# Redesigning a nanobody, swap by swap

The target is a maltose/galactoside acetyltransferase domain-containing protein.

Target sequence: MELEEFLDYLNSGKPVEGNSEYLEYMNELSQEAMKITVELNNAYHEPAEVREYFAKLTGKKIDESFCLFPPFYTDCGKNITIGKNVFINSGCRFQDQGGVFIGDNALIGHNLVLATLNHDFSGTNRNTLLPAPIIIKTNVWIGANVTVLPGVTIGENAVVGAGAVVTKDVPANAVVAGVPARIIKTIKS

Starting nanobody, numbered sequentially along the chain: QVQLVESGGGLVQAGGSLRLSCAASGFTSSIKIMGWYRQAPGKEREFVAAINIGLDKTYYADSVKGRFTISRDNAKNTVYLQMNSLKPEDTAVYYCAVGALLYDPSSPLSLYWGQGTQVTVSS

Folding the sequences together gives this model.
């Protein structure tokens, strides 16, 4: 199976069945990602080297303005798209098979968890994966220890308070906090 | 309550065209991916087409490429399937689908389906 075919399948939103060739290929990509993140996370690297590891992990060109503090973890890497002037603090974990899209100027705090796969709710279909993308728009600030669930869009200029669990879209210019996250104020433009 | 309402099905002669629509309501988050599936009598439900809004990209089953076009109304949570050059083997119930977002006992994590709209293509 080719990477483009796999990504097209996941990005079309089709369910991934528990014994499908897509699940098998997904597991191979996870193993490849772990080989890269072990090297990234277990020795000091200069910022330019960190960008090279991230480029290898994503299979995409990474803007030289990108900064990431290791450790970083991903279940794939190949379905991550990053804008310009993005900062990712240490300990972040992206489950990106369903698609992770991060806009320009995003500031991402420690230990962010992005989940893009759900298991089917039905007990008889629990092994089926349901992909849904996470979209983080321009100028978003995410505090430490946040969890974002599949299919969530975080709108432009939004702020997510530390420790929040984001279960629904966050409107542009909103400040959200809590579990589940709720709007606590709006940022004036 | 989450609802998907399909319309536009009907009876058409081979070589003809139909336009299906699906209106989505009751979702607490913006929909990122919408799709169409179909099920012929005695067969399993199969993928037809999908649109991924985040990537601005469309996907088609090989059996419908070049004949079917999926599109979306940006002002509404509505997706369309333009079906051209219809063949008898396109006869099926067509379902609109949207993926679930979150496990929540009150909001089940499943692929949401509409009730379906019948498309019948006569030779």
């Amino acid at each position: 199976m080719e990477l483009e075919e796999f990504l097209d399948y996941l990005n079309s939103g089709k369910p991934v069945e528990g014994n499908s060739e897509y699940l098998e290929y997904m597991n191979e990509l996870s193993q490849e990602a772990m080989k890269i993140t072990v090297e990234l996370n277990n020795a000091y690297h200069e910022p330019a080297e960190v960008r090279e590891y991230f480029a290898k992990l994503t299979g995409k060109k990474i803007d030289e303005s990108f900064c990431l503090f290791p450790p970083f973890y991903t279940d794939c890497g190949k379905n991550i798209t990053i804008g310009k002037n993005v900062f990712i603090n240490s300990g972040c974990r992206f489950q990106d098979q369903g698609g992770v899209f991060i806009g320009d100027n995003a500031l991402i705090g420690h230990n962010l968890v992005l989940a893009t796969l759900n298991h089917d709710f039905s007990g008889t279909n629990r092994n089926t994966l349901l992909p849904a993308p996470i979209i983080i728009k321009t100028n978003v600030w995410i505090g430490a220890n946040v969890t974002v669930l599949p299919g969530v869009t975080i709108g432009e200029n939004a702020v997510v308070g530390a420790g929040a669990v984001v279960t629904k879209d966050v409107p542009a210019n909103a400040v959200v906090a809590g579990v589940p996250a709720r709007i606590i104020k709006t940022i004036k433009s | 309550q989450v609802q998907l309402v399909e319309s536009g099905g009907g009876l058409v002669q081979a070589g003809g065209s139909l336009r299906l629509s699906c209106a989505a309501s009751g979702f607490t988050s913006s929909i990122k991916i919408m799709g169409w599936y179909r099920q012929a009598p005695g067969k399993e439900r199969e993928f037809v087409a999908a649109i991924n809004i985040g990537l601005d990209k469309t996907y088609y089953a090989d059996s419908v490429k070049g004949r079917f076009t999926i599109s979306r109304d940006n002002a509404k949570n509505t997706v369309y399937l333009q079906m051209n050059s219809l063949k008898p083997e396109d006869t099926a119930v067509y379902y609109c689908a949207v993926g679930a977002l979150l496990y929540d006992p009150s909001s089940p994590l499943s692929l949401y389906w509409g009730q379906g709209t019948q498309v019948t293509v006569s030779s």

All structures and binding outcomes here are computed, and none has been tested by experiment.

## Design 1

The first swap is isoleucine 33 to asparagine, in the nanobody's CDR1 loop. Ile33 rests against the target's Ser12, Gly13 and Pro133.

Of the two, the starting design is predicted to be the better binder by far. The variant finds no reliable docking position, perhaps because a polar amide cannot replace the nonpolar packing in this arrangement.

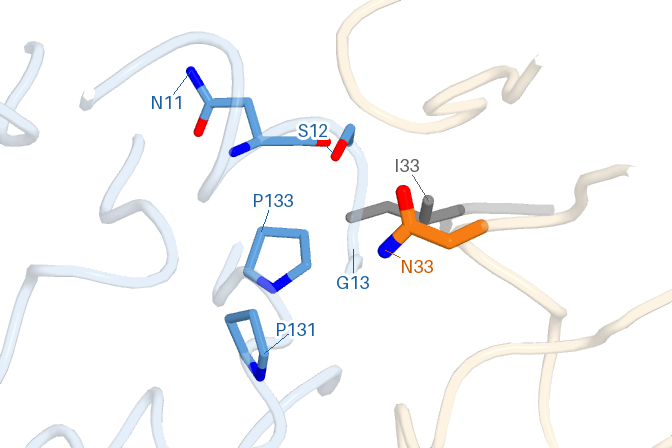
Isoleucine 33 to asparagine near the target's Ser12, Gly13 and Pro133, with the old side chain gray, the new one orange and target residues blue. Throughout, dashed lines are the polar contacts of just the one model drawn; some don't hold up in repeat predictions, and the text doesn't count them.

## Design 2

CDR2 takes three swaps: alanine 50 to leucine, leucine 55 to serine and tyrosine 59 to phenylalanine. Ala50 touches the target's Ser12, Leu55 its Asn11 and Phe101, and Tyr59 its helix residues Asp8, Asn11 and Ser12.

Carrying these, the nanobody is predicted to be a much weaker binder than the start. Its placement becomes uncertain. Crowding at 50, lost packing at 55 or the missing hydroxyl at 59 could each be responsible.

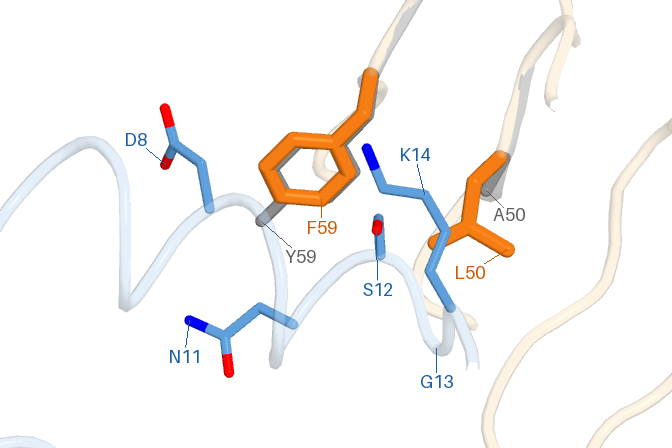
Tyrosine 59 to phenylalanine and alanine 50 to leucine, overlaid on the earlier pose beside the target's Asp8, Asn11 and Ser12.

## Design 3

Next is serine 107 to proline, in CDR3, where the serine makes no lasting contact with the target.

With proline in place, predicted affinity falls, and the starting design stays. No dependable pose emerges. Lost contacts cannot explain this, though proline may restrict the loop in a way this background tolerates poorly.

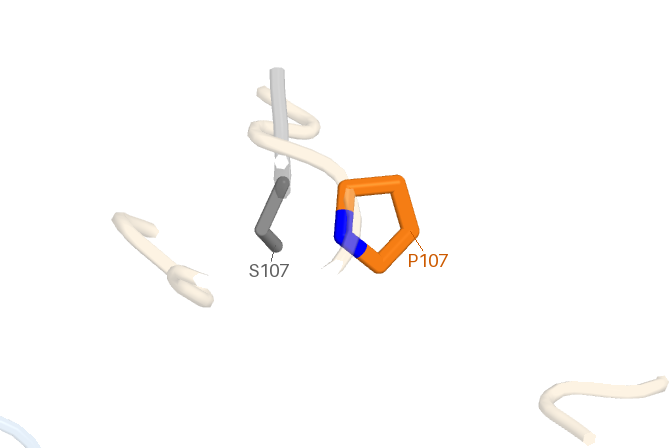
Serine 107 to proline, with no target residue close enough to draw.

## Design 4

Tyrosine 103 to aspartate changes another CDR3 residue that has no steady hold on the target.

The variant is a comparable predicted hit to the start, and the swap is not kept. Asp103 lies against the target's Thr167 and Lys168 but forms no salt bridge, which may be why the contact adds so little.

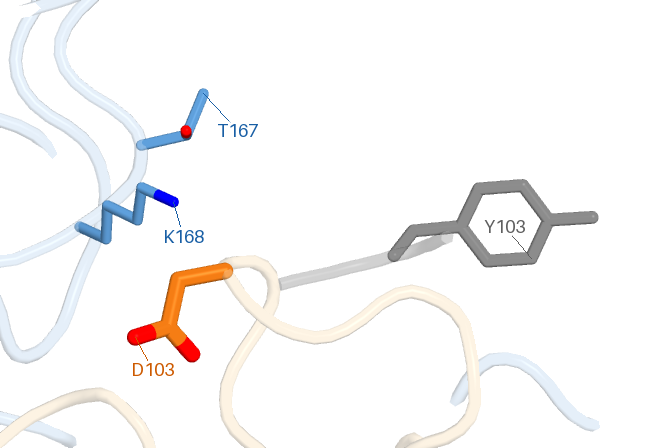
Tyrosine 103 to aspartate by the target's Thr167 and Lys168, with the old binder overlaid on the new pose.

## Design 5

This design combines serine 29 to glutamate in CDR1 with glycine 99 to isoleucine and serine 107 to proline in CDR3. Ser29 hydrogen-bonds to the backbone of the target's Asp169, while the other two have no regular partner.

The variant is expected to bind more tightly than the start. It becomes the best design so far, and all three swaps carry forward.

The pose shifts. Ile99 packs against the target's Gly13 and Leu130, Pro107 meets its Phe121, and Glu29 only grazes its Lys168. The nanobody's Pro108 reaches the target's Leu149, while its Lys57 loses a salt bridge to the target's Asp8. Added hydrophobic contact is a plausible reason for the gain, but no single swap can take credit. Proline 107 hurt on its own, so its effect seems to depend on context.

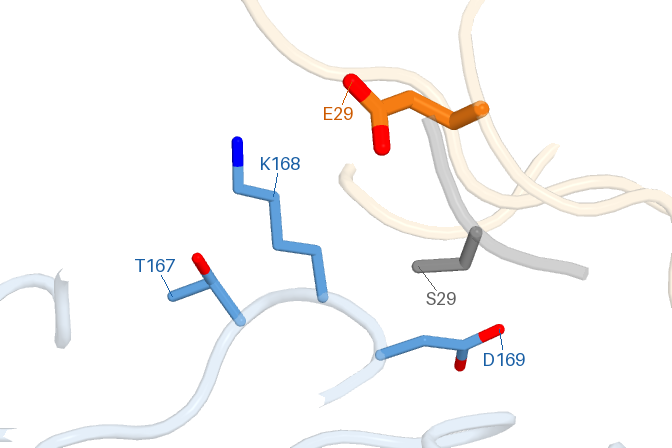
Serine 29 to glutamate beside the target's Thr167, Lys168 and Asp169.

## Design 6

The swaps are serine 30 to methionine in CDR1 and glycine 54 to aspartate in CDR2. Ser30 hydrogen-bonds to the target's Asp169, and Gly54 brushes its Ile135.

Set against the best design so far, predicted affinity comes out far behind. The variant has no convincing pose. Methionine cannot make serine's hydrogen bond, and aspartate puts a charge near a greasy side chain, so either may be at fault.

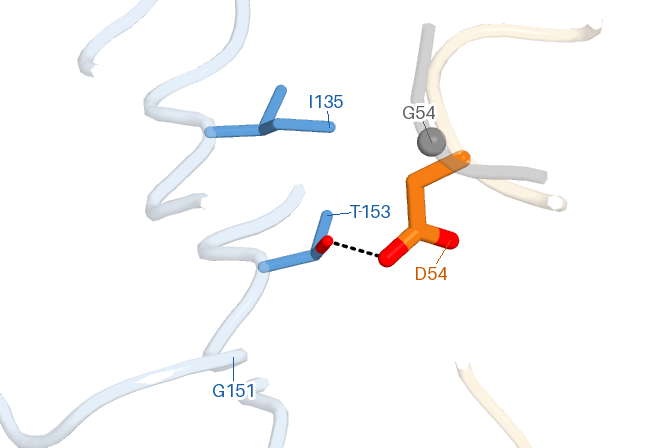
Glycine 54 to aspartate near the target's Ile135, Gly151 and Thr153.

## Design 7

Tyrosine 59 to arginine replaces the ring lying across the target's Asp8, Asn11 and Ser12.

The best design so far is easily the better predicted binder of the two. Although arginine could in principle pair with Asp8, the variant cannot be placed with confidence. A flexible, charged chain probably substitutes poorly for a flat ring on this helix.

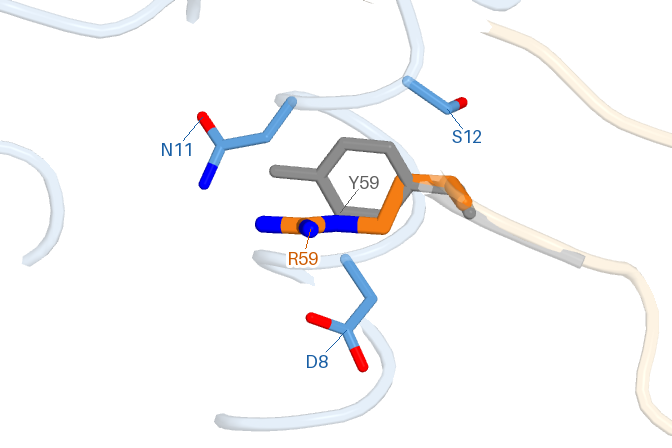
Tyrosine 59 to arginine at the target's Asp8, Asn11 and Ser12.

## Design 8

Tyrosine 103 to aspartate returns, now on top of design 5. Tyr103 still has no consistent target contact.

Carrying Asp103, the nanobody is predicted to be a stronger binder, and the swap joins the best design so far. This time the carboxylate forms a salt bridge with the target's Lys168, and the nanobody's Pro108 picks up the target's Pro150. The shifted pose has probably brought the opposite charges into better alignment than in design 4.

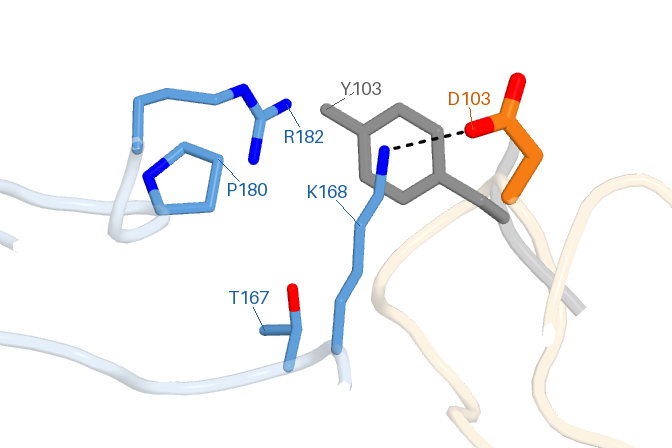
Tyrosine 103 to aspartate among the target's Thr167, Lys168, Pro180 and Arg182.

## Design 9

Isoleucine 33 to leucine is paired with tyrosine 59 to arginine. Ile33 now touches the target's Ser12, and Tyr59 still spans its Asp8, Asn11 and Ser12.

When both go in, predicted affinity drops steeply below that of design 8. No trustworthy pose remains. Arg59 was damaging without any other swap, so it is the likelier cause, and we learn little about Leu33.

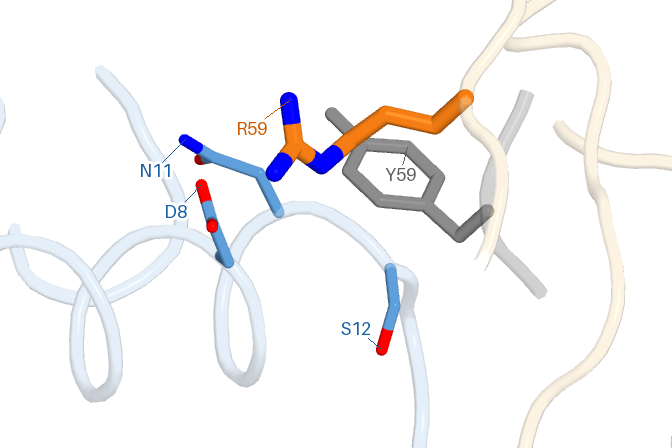
Tyrosine 59 to arginine, shown with the target's Asp8, Asn11 and Ser12.

## Design 10

Isoleucine 33 to asparagine comes with serine 106 to aspartate in CDR3. Ile33 leans on the target's Ser12, and Ser106 just skims its Phe121.

This is a stronger predicted hit than design 8, and both swaps enter the best design so far. Asn33 hydrogen-bonds to the backbone of the target's Ser12, while Asp106 has no stable partner. The nanobody's Pro108 and Leu109 give up packing against the target's Asn118, and Pro108 also leaves Pro150.

The new hydrogen bond may explain the gain, though Asp106 could contribute. Compared with design 1, there was less isoleucine packing to lose, which may be why asparagine now fits.

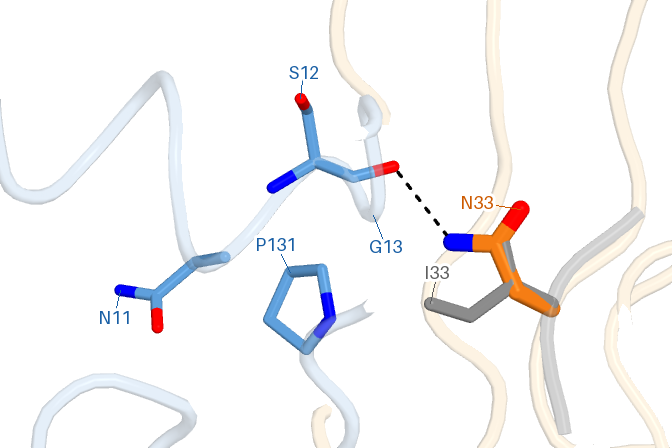
Isoleucine 33 to asparagine next to the target's Asn11, Ser12 and Gly13.

## Design 11

Tyrosine 59 to threonine puts a short side chain where the ring covers the target's Asp8, Asn11 and Ser12.

The variant is expected to bind less tightly than the best design so far. Thr59 reaches only Ser12. The nanobody's Lys57 gains contact with the target's Asn11, but its Ile99 slips off the target's Gly13. A hydroxyl without the broad ring appears to be insufficient.

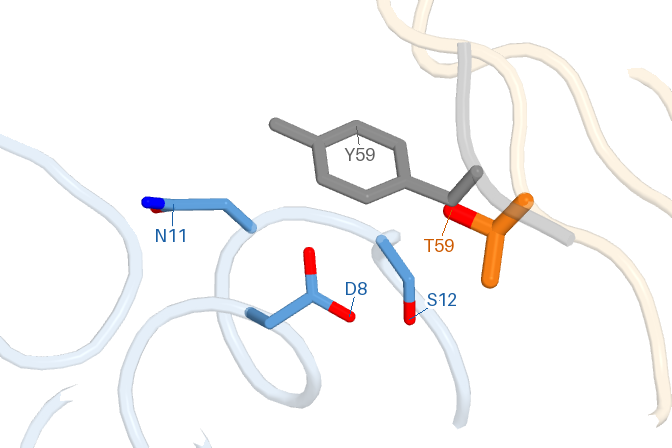
Tyrosine 59 to threonine facing the target's Asp8, Asn11 and Ser12.

## Design 12

The swap is leucine 109 to phenylalanine, in CDR3. Leu109 nestles against the target's Leu130 and Ala132, and its backbone hydrogen-bonds to the target's Asn118.

Predicted affinity comes out far behind that of the best design so far. Phe109 touches the target's Asn118, Ala132 and Pro150, but the hydrogen bond is gone, and neither Phe109 nor Ile99 holds the target's Leu130. The larger ring probably pushes the loop out of its seat.

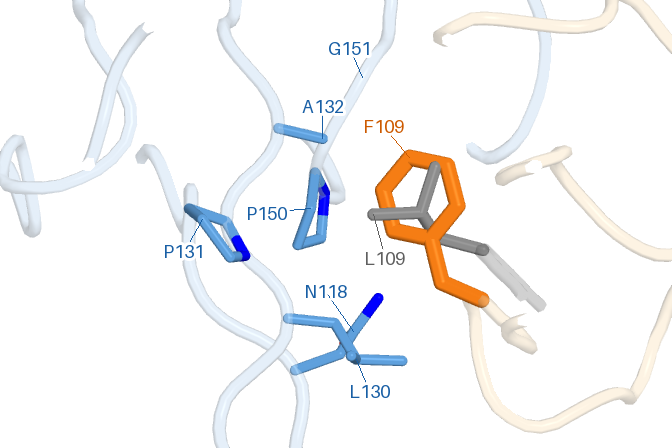
Leucine 109 to phenylalanine amid the target's Asn118, Leu130, Ala132 and Pro150.

## Design 13

CDR3 takes aspartate 103 to glutamine and leucine 111 to tryptophan. Asp103 pairs with the target's Lys168, and Leu111 sits against its Leu130.

Between this variant and the best design so far, the prediction favors the latter. Neutral Gln103 scarcely reaches Lys168. Trp111 touches the target's Pro15 and Leu130, but Ile99 loses its own contact with Leu130. The missing salt bridge, the added bulk or both may be to blame.

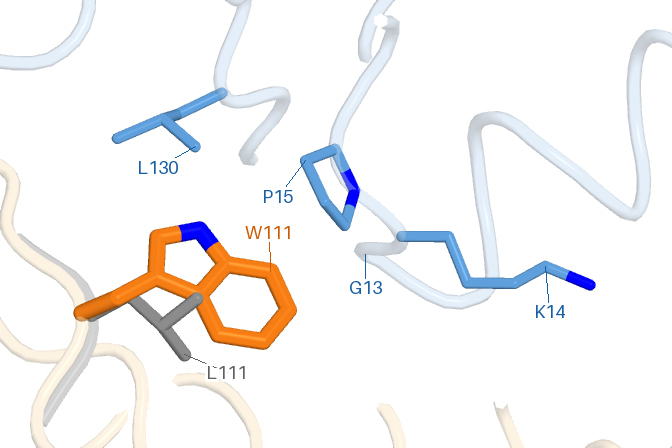
Leucine 111 to tryptophan near the target's Pro15 and Leu130.

## Design 14

Leucine 102 to glycine removes a CDR3 side chain that makes no sustained contact with the target.

Carrying Gly102, the nanobody is predicted to bind more strongly, making this the best design so far. The glycine has no steady contact either, but neighboring Leu101 now packs against the target's Lys168. The benefit is probably indirect, with a more flexible backbone letting the loop settle.

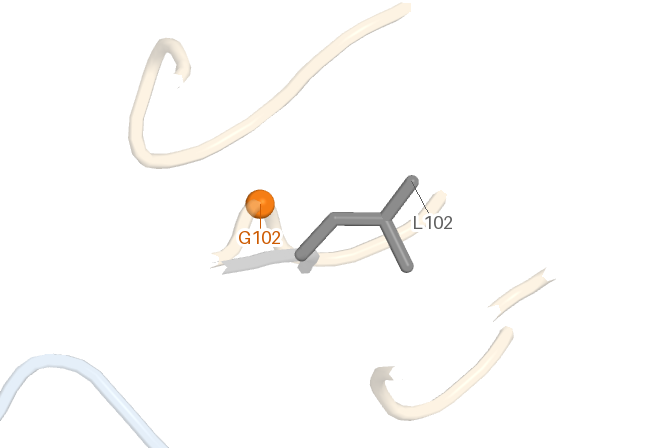
Leucine 102 to glycine, with no target residue near enough to show.

## Design 15

Glycine 54 to serine adds a small side chain where CDR2 lightly touches the target's Ile135.

With serine in place, predicted affinity holds about level, and the swap is not kept. Ser54 packs against Ile135, but a small polar group presumably gains little from a hydrophobic neighbor.

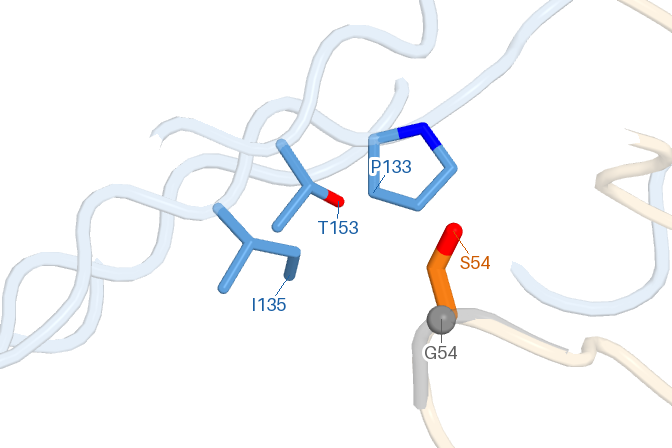
Glycine 54 to serine by the target's Pro133, Ile135 and Thr153.

## What this target wants

Design 14 is the best overall, with a confidently modelled interface and far better predicted binding than the start. It carries Glu29, Asn33, Ile99, Gly102, Asp103, Asp106 and Pro107.

Final sequence: QVQLVESGGGLVQAGGSLRLSCAASGFTESIKNMGWYRQAPGKEREFVAAINIGLDKTYYADSVKGRFTISRDNAKNTVYLQMNSLKPEDTAVYYCAVIALGDDPDPPLSLYWGQGTQVTVSS

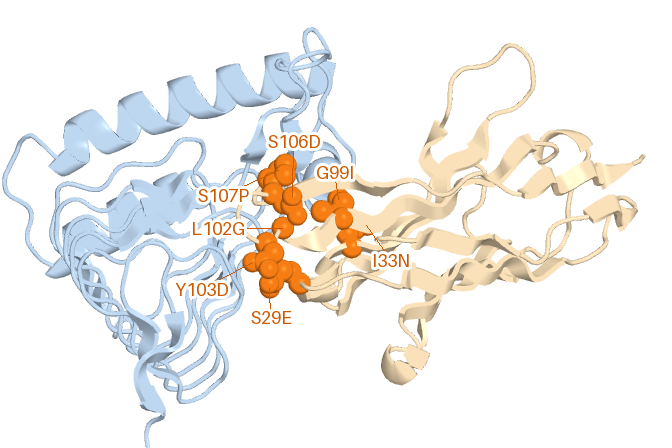
The final complex, with the target pale blue, the nanobody pale orange and the side chains changed from the start as orange spheres.

Along the target's Asp8, Asn11 and Ser12, the predictions favor keeping the nanobody's Tyr59 over arginine or threonine. Its Asn33 and Asn52 hydrogen-bond to the backbone there, and its Leu55 covers the target's Asn11, Phe101 and Pro133.

Around the target's Leu130, they favor aliphatic side chains: Ile99, Leu109 and Leu111. Designs with a large aromatic at 109 or 111 fare worse, although only the swap at 109 was tried alone. Nearby, the nanobody's Pro107 and Pro108 cover the target's Phe121 and Leu149.

At the target's charged residues, they favor complementary partners. In the final model, Glu29 and Asp103 pair with the target's Lys168, Asp104 pairs with its Arg182, and Ser30 and Lys32 hold its Asp169. Glycine at 102 appears to help CDR3 lie against Lys168.

The predictions argue against losing the ring at 59 or crowding the Leu130 patch, and less certainly against removing the charge at 103 or the hydrogen bond at 30. They also depend on context: Asn33, Asp103 and Pro107 all belong to the final design, yet none improves the starting nanobody on its own.